# A nanobody on the ASCH domain-containing protein, mutation by mutation

The target here is the ASCH domain-containing protein, and the binder is a nanobody (VHH) that reaches it with all three of its CDR loops. Everything below, structures and effects alike, comes from computation; nobody has made these proteins or measured their binding.

Target sequence: MKALTVQQPWAWAIMHGGKTIENRTQNWKYRGPLAIHAGARWSDRGAVSEVVDDAWAKHGGGRVRWDRLGFPMGAIVGVVDLVDVHPESGCCTPWGESAYVEHGGRERRRIVHLVLENPRPLPAPYPCSGALGLWTPPQDIVDHLVTESAGIG

Starting nanobody: QVQLQESGGGLVQAGDSLRLSCAASGRTFSIYVMGWFRQAPGKEREFVAGIRLGDGGTHYADFVKGRFTISRDNVKNTVYLQMNSLKPEDTAVYYCAAGTWVPAVESPSQWSYWGQGTQVTVSS

In silico complex, binder last:
Amino acid sequence: MKALTVQQPWAWAIMHGGKTIENRTQNWKYRGPLAIHAGARWSDRGAVSEVVDDAWAKHGGGRVRWDRLGFPMGAIVGVVDLVDVHPESGCCTPWGESAYVEHGGRERRRIVHLVLENPRPLPAPYPCSGALGLWTPPQDIVDHLVTESAGIG
Amino acid sequence: QVQLQESGGGLVQAGDSLRLSCAASGRTFSIYVMGWFRQAPGKEREFVAGIRLGDGGTHYADFVKGRFTISRDNVKNTVYLQMNSLKPEDTAVYYCAAGTWVPAVESPSQWSYWGQGTQVTVSS
């Protein structure tokens, strides 16, 4: 099982907010179960995102404003299925982006859409460190995730 | 299963201080945030303060900012509410709450676990 580190509130959006597309710049070959790790850092871009605000209104507290206090960080929060990876081509709205500028107005990179299905939040987040890109959790964590995400336990 | 037990409530006079405690037991590893709500007779349960257990980040309702302080003791799985300069309008049952995903901290429906409450009465 692979894992992907995602900043909050984007990790919330994946697990609870109906976010089916993750935007990256690597065309990974991996398909199958993907652990979602909520990173230690907050995403200010995510916090002001109109798409996240719409998802919050629909799937969260409605008009009640969210507070970053209540979001798990530095932990695996659930598992999804990574079912497809493709370069952006004007597709996958609203979650799929057509341009990604991470830093300082630099060269815009071609966005790759990771298609996510079947979000399965953990009953309790599992504290652990994350890593860049696709990473492999230690086997004891993988065994825990398989047990908890399958509903056995 | 997480169990929450409040203590420290009582009868005090206006201007006094009081410290509430809330001890968590059971599956406490599943809790990421704890907080306090209060409910006066005939009113809705309202948020007072919250604290994230991992880093100690806090959030306060506007009406208690500056008078109340939330703190934690992760070794004891306990949070505290230090209430200073108490007023008669602070009279309420105070409830401890805990959760894993509590994005709308001021909404009671977002919190998974609740204590039974402790009465605080502030006389003039």

In the starting pose, the nanobody sat over a largely greasy patch of the target with charged residues along one side. The target contributed a helix carrying W12 and H16, W56 from a second helix, the loop from G61 to M73, the strand residues A75 and V77, and a proline-rich loop around P125.

CDR3 did most of the work. The binder's W101 lay against the target's W12, H16, P72 and V77, while P103 and A104 covered W56. The backbone of V102 hydrogen-bonded with the backbone of G70, and P103 did the same with D67. CDR1 contributed Y32, against P72 and P125, and V33, against L69. From CDR2, R52 and H59 reached the loop around D67 and R68.

Each variant below is compared with the reference, meaning the best design up to that point. The reference changes only when a variant beats it.

## CDR1 and CDR2 over the 67–73 loop

The first mutation was Y32→E in CDR1. The tyrosine had rested its ring on two target prolines, P72 and P125, and glutamate put a shorter, negatively charged side chain there. The variant came out behind the starting design in the prediction, so the reference did not change. The modelled complex was too uncertain to read any contacts for E32. A likely reason is that a charged group is poorly suited to a spot lined with prolines.

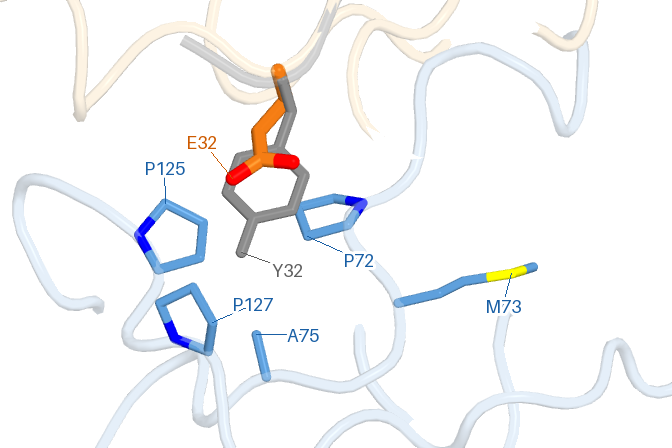
Close-up of Y32→E, with the old side chain in gray, the new one in orange and target residues P72, M73, A75, P125 and P127 in blue. Here and below, any dashes link polar atoms that lie close in one sampled model; the text goes by what most predictions agree on, which may be fewer bonds.

Next came R52→M in CDR2. R52 used its side chain to hydrogen-bond to the backbone of the target's R68 and L69, and it also lay against L69. Against that, its positive charge sat close to the like charge of R68. The mutation was predicted to be deleterious, and the reference stayed. No trustworthy placement emerged for M52, so the cause has to be inferred: a greasy side chain may simply sit badly next to the charged R68.

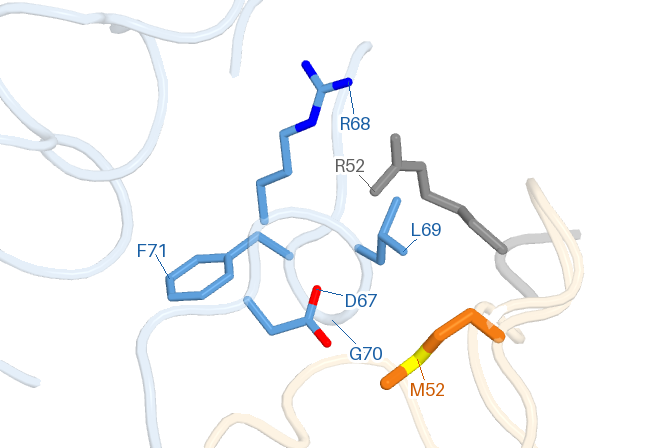
Close-up of R52→M beside target residues D67, R68, L69, G70 and F71.

V33→Y tested a much larger side chain in CDR1. V33 is a small greasy residue, and its one contact was with the target's L69. The predicted effect was negative, and the reference was kept. The variant's pose was not reliable enough to show where Y33 would go. Tyrosine is far bulkier than valine, and there may not have been room for it against L69.

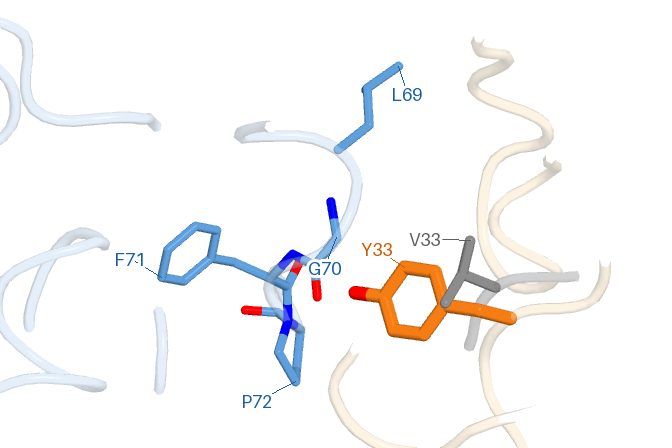
Close-up of V33→Y beside target residues L69, G70, F71 and P72.

## The CDR3 backbone and the edges of CDR1

At V102→Y the contact at stake belonged to the backbone: V102 paired with the target's G70 through a backbone-to-backbone hydrogen bond, and its side chain had no listed contact. Any residue can in principle make that bond, so the question was whether the larger side chain would be tolerated. In the prediction this variant fell behind the reference, which stood. The model gave no dependable interface for Y102. Size is the plainest suspect, since a big ring next to this backbone pairing could disturb it.

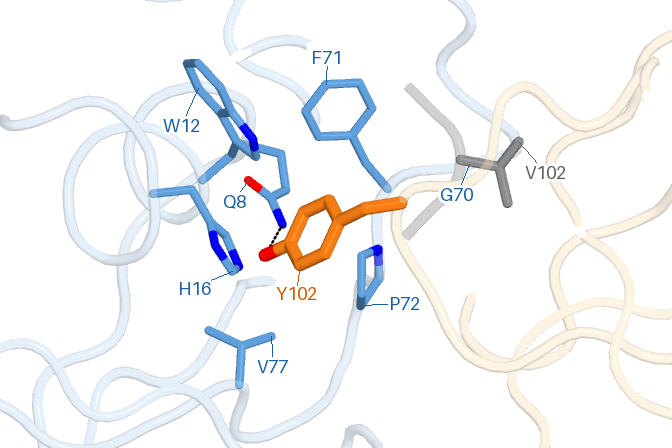
Close-up of V102→Y with target residues Q8, W12, H16, G70, F71, P72 and V77.

S30→P lay at the rim of the interface, where the CDR1 serine only grazed the target's A124. Proline is stiffer and cannot hydrogen-bond through its own backbone nitrogen. The mutation was predicted to be deleterious and was not carried forward. The model was unsure of the resulting complex, and so slight a contact with A124 doesn't explain the loss. Proline's effect on the shape of the loop is a possible cause, but nothing in the contacts confirms it.

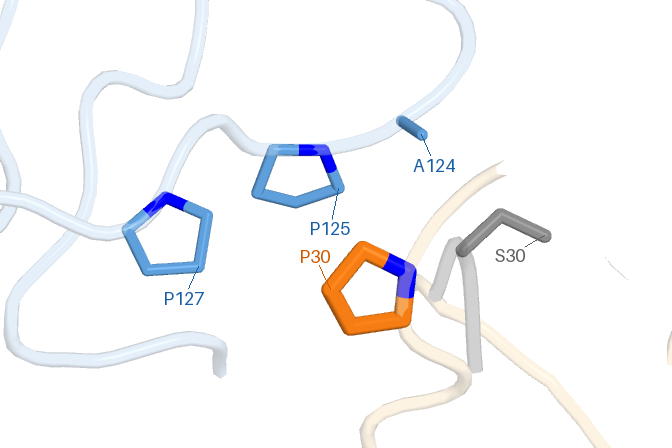
Close-up of S30→P, the variant laid onto the earlier design's pose, near target residues A124, P125 and P127.

P103→L swapped one greasy CDR3 residue for another. P103 covered the target's W56 and F71, and its backbone hydrogen-bonded with that of D67. The variant came out behind, leaving the reference as it was. L103 could not be placed with confidence. Because leucine is also greasy, lost hydrophobicity is a poor explanation; proline's compact, rigid shape may be what counted.

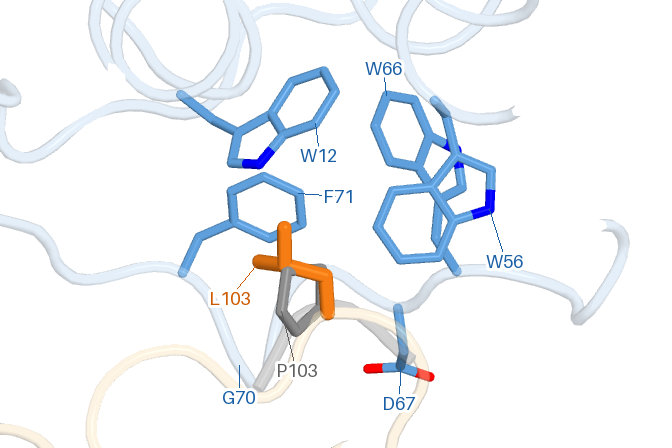
Close-up of P103→L with target residues W12, W56, W66, D67, G70 and F71.

V33→A returned to the CDR1 valine over L69, this time making it smaller. The predicted effect was again negative, and the reference held. The pose for A33 was too doubtful to interpret. Alanine has less surface to offer L69, which could account for the result. Taken with V33→Y, it suggests that valine's size suits this position.

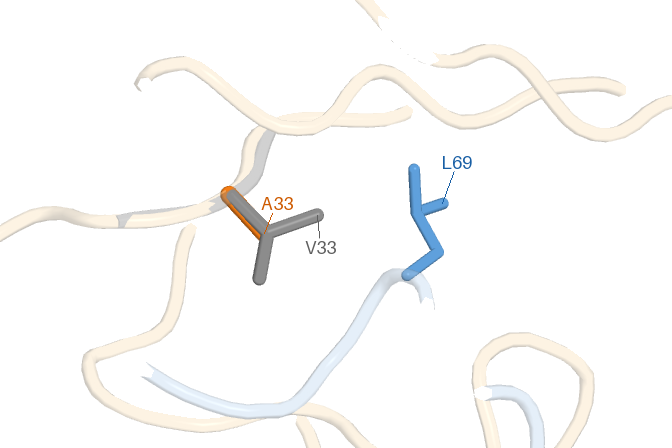
Close-up of V33→A, the variant laid onto the earlier design's pose, near target residue L69.

## The aromatic side chains at 32 and 101

Y32→W revisited the tyrosine over the target's P72 and P125, replacing it with a larger aromatic. This variant came out ahead in the prediction and became the new reference. W32 kept both prolines and added A75 and P127, while the binder's W101, itself unchanged, picked up a contact with F71. The likely reason is that tryptophan's broad, greasy surface covers more of this proline-rich patch.

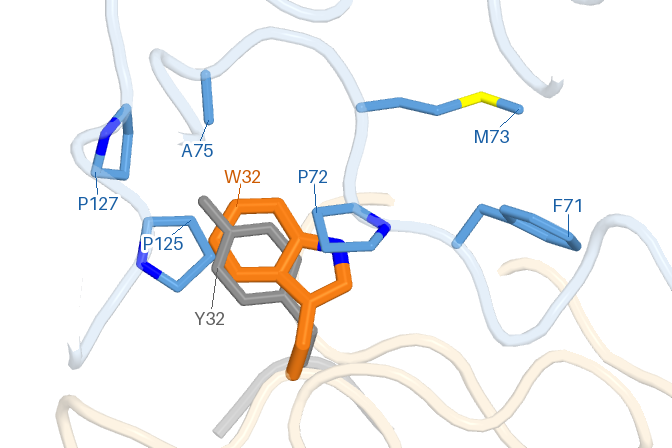
Close-up of Y32→W with target residues F71, P72, M73, A75, P125 and P127.

W101→T then tested the most heavily engaged residue of CDR3. In the new reference, W101 touched five target residues: W12, H16, F71, P72 and V77. The mutation was predicted to be deleterious, so the reference with W32 remained. T101 kept only P72. Elsewhere, the binder's A104 lost its contact with W56 while Q110 gained one there. Threonine is too small to cover what tryptophan had covered, and that probably explains the drop.

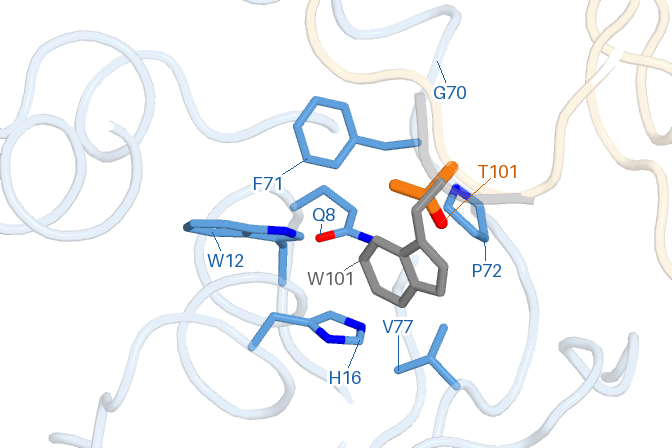
Close-up of W101→T with target residues Q8, W12, H16, G70, F71, P72 and V77.

V102→I was a far milder change than the earlier tyrosine, adding a single carbon to the residue whose backbone pairs with G70. It was predicted to be neutral, and the reference was retained. I102 kept the backbone hydrogen bond with G70, and the neighbouring V33 gained a contact with the same glycine. Isoleucine resembles valine closely in shape and greasiness, which fits the lack of any clear change.

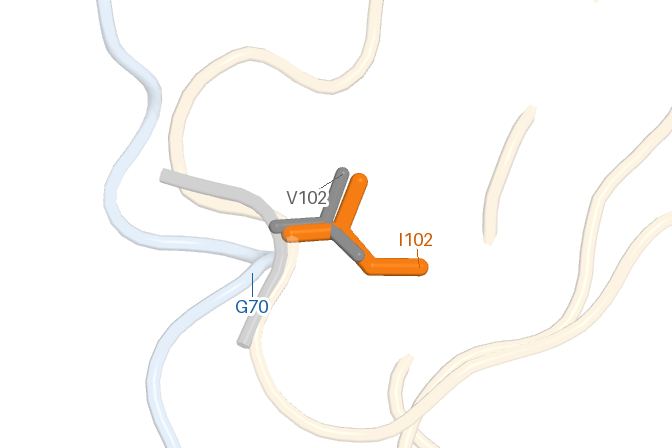
Close-up of V102→I beside target residue G70.

## The 65–71 loop, between CDR2 and CDR3

G57→I placed a sizeable greasy side chain in CDR2, where the glycine had made only marginal contact with the target's L69. The predicted effect was positive, and W32 plus I57 became the reference. The contacts don't explain why. I57 touched L69 no more than the glycine had, and R52 even lost its hydrogen bond to the backbone of L69. Isoleucine may make the loop less flexible than glycine did, but that is a guess.

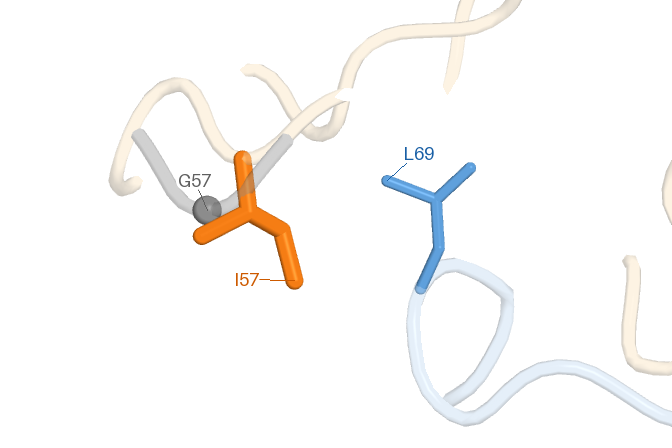
Close-up of G57→I beside target residue L69.

V102→F brought an aromatic ring back to the position that pairs with G70. The variant came out far behind in the prediction, and the reference stayed in place. F102 had no pose that could be relied on. With phenylalanine and tyrosine both faring badly and isoleucine neutral, the bulk of an aromatic ring looks like the likeliest problem.

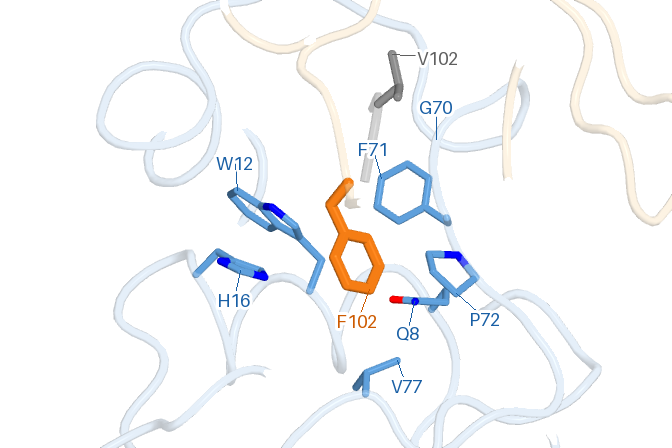
Close-up of V102→F with target residues Q8, W12, H16, G70, F71, P72 and V77.

V105→Y changed a CDR3 valine that lay against the target's D67 and L69. Tyrosine offered more surface plus a hydroxyl group. This variant moved ahead of the reference and replaced it, giving W32, I57 and Y105 together. Y105 kept both old contacts, reached R65 and hydrogen-bonded to D67. R52 and I57 now lay against R68. There were losses too: H59 gave up its hydrogen bond to D67, and P103 its backbone bond with D67. A side chain that is both aromatic and able to hydrogen-bond probably suits this mixed greasy and charged spot better than valine.

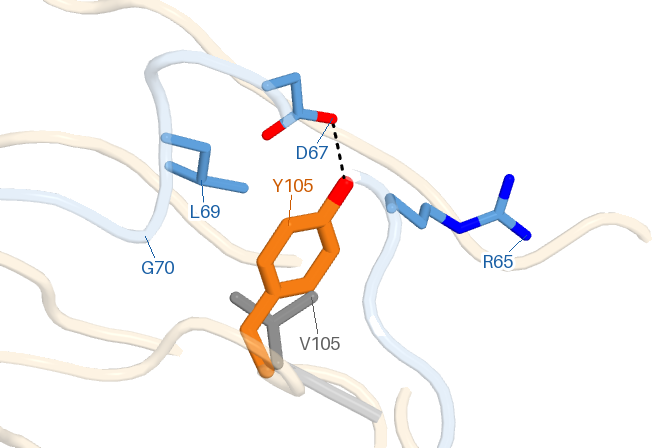
Close-up of V105→Y with target residues R65, D67, L69 and G70.

G54→S sat in CDR2 at a glycine with no lasting contact with the target. The mutation was predicted to be neutral and was not adopted. S54 made no steady contact either, so there was little at the interface for it to alter.

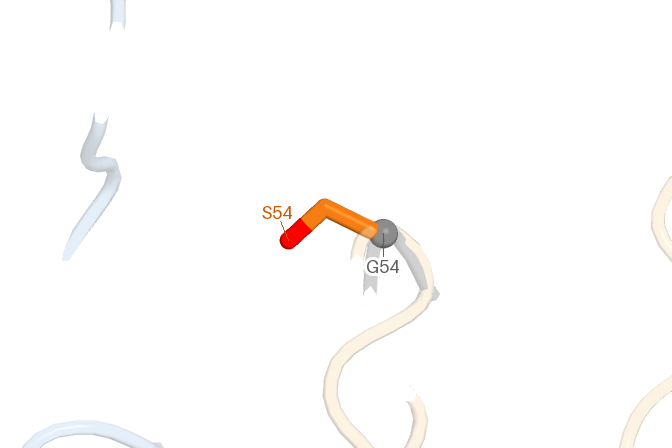
Close-up of G54→S, where no target residue is near enough to be drawn.

R52→I came back to the CDR2 arginine, which by now hydrogen-bonded to the backbone of R68 and F71 and lay along R68, L69 and M73, still with its charge near that of R68. The predicted effect was strongly negative, and the reference was unchanged. I52 could not be placed reliably. As with methionine, a greasy side chain beside R68 is the likely trouble.

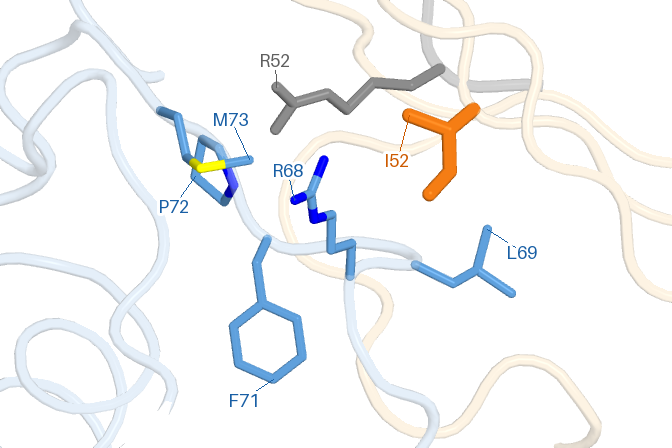
Close-up of R52→I with target residues R68, L69, F71, P72 and M73.

R52→S took away the same arginine contacts but left a small polar residue. It was predicted to be neutral, so the reference kept its arginine. S52 made only a glancing contact with L69, and A104 lost its contact with G62. Losing the arginine's hydrogen bonds therefore can't by itself explain the methionine and isoleucine results; their greasiness remains the better guess.

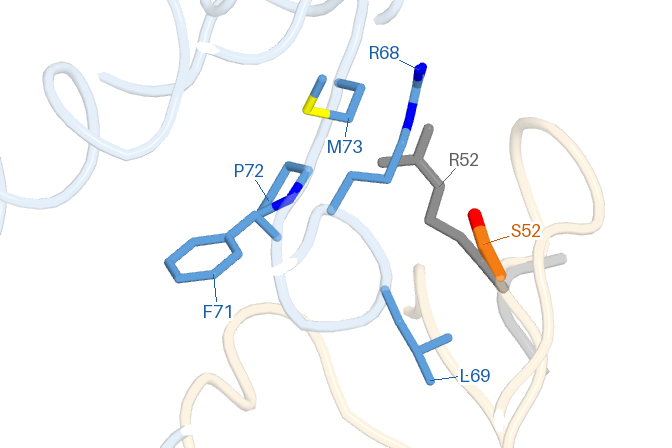
Close-up of R52→S with target residues R68, L69, F71, P72 and M73.

A104→P concerned the small CDR3 residue tucked against the target's W56 and G62. The variant came out far behind in the prediction, and the reference stood. The modelled pose was too uncertain to yield contacts. Proline is bulkier and stiffer than alanine, and either property could have upset this close fit.

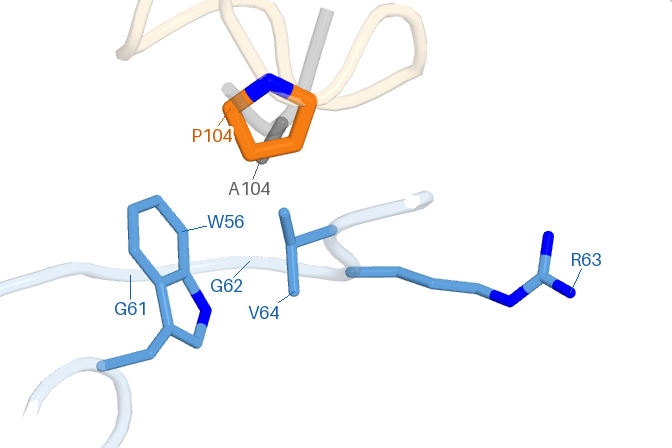
Close-up of A104→P, the variant laid onto the earlier design's pose, near target residues W56, G61, G62, R63 and V64.

## The whole interface

The best design was therefore the starting nanobody with Y32→W + G57→I + V105→Y, and the prediction put it far ahead of where it began.

Final nanobody: QVQLQESGGGLVQAGDSLRLSCAASGRTFSIWVMGWFRQAPGKEREFVAGIRLGDGITHYADFVKGRFTISRDNVKNTVYLQMNSLKPEDTAVYYCAAGTWVPAYESPSQWSYWGQGTQVTVSS

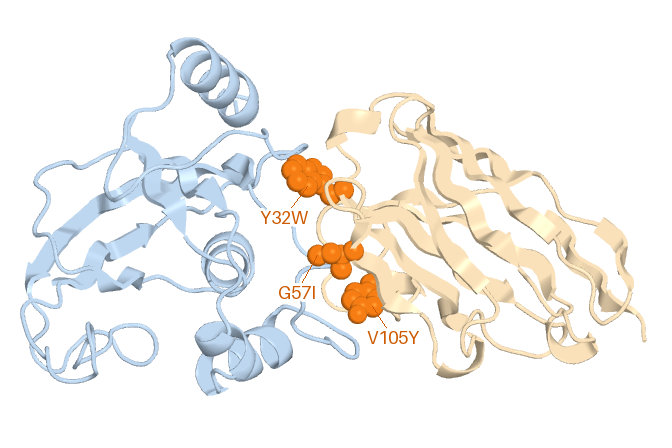
The whole final complex, with the target in pale blue, the binder in pale orange and the side chains that differ from the start as orange spheres.

What does this target want from a binder? The predictions favor broad aromatic side chains over its greasy patch: tryptophan at binder position 32, against P72, A75, P125 and P127, and tryptophan at 101, reaching W12, M15, H16, F71, P72 and V77. Glutamate at 32 and threonine at 101 both fared worse.

Around these, the fit looks tight. Valine at 33 was preferred to both alanine and tyrosine. Position 102 accepted valine or isoleucine but neither aromatic tried, and its backbone bond with G70 is worth preserving. P103 and A104, which cover W56, are best left alone on present evidence, though each was tested with only one replacement.

Toward the charged side, the predictions favor tyrosine at 105, where it meets R65, D67 and L69. At 52, arginine and serine came out level, while methionine and isoleucine did worse, so a polar residue seems the safer choice. Isoleucine at 57 helped for reasons the contacts leave open. The final pose also shows salt bridges from the binder's D55 to R68 and from its E106 to R65. Neither residue was varied, but acids facing these arginines make chemical sense and seem worth keeping.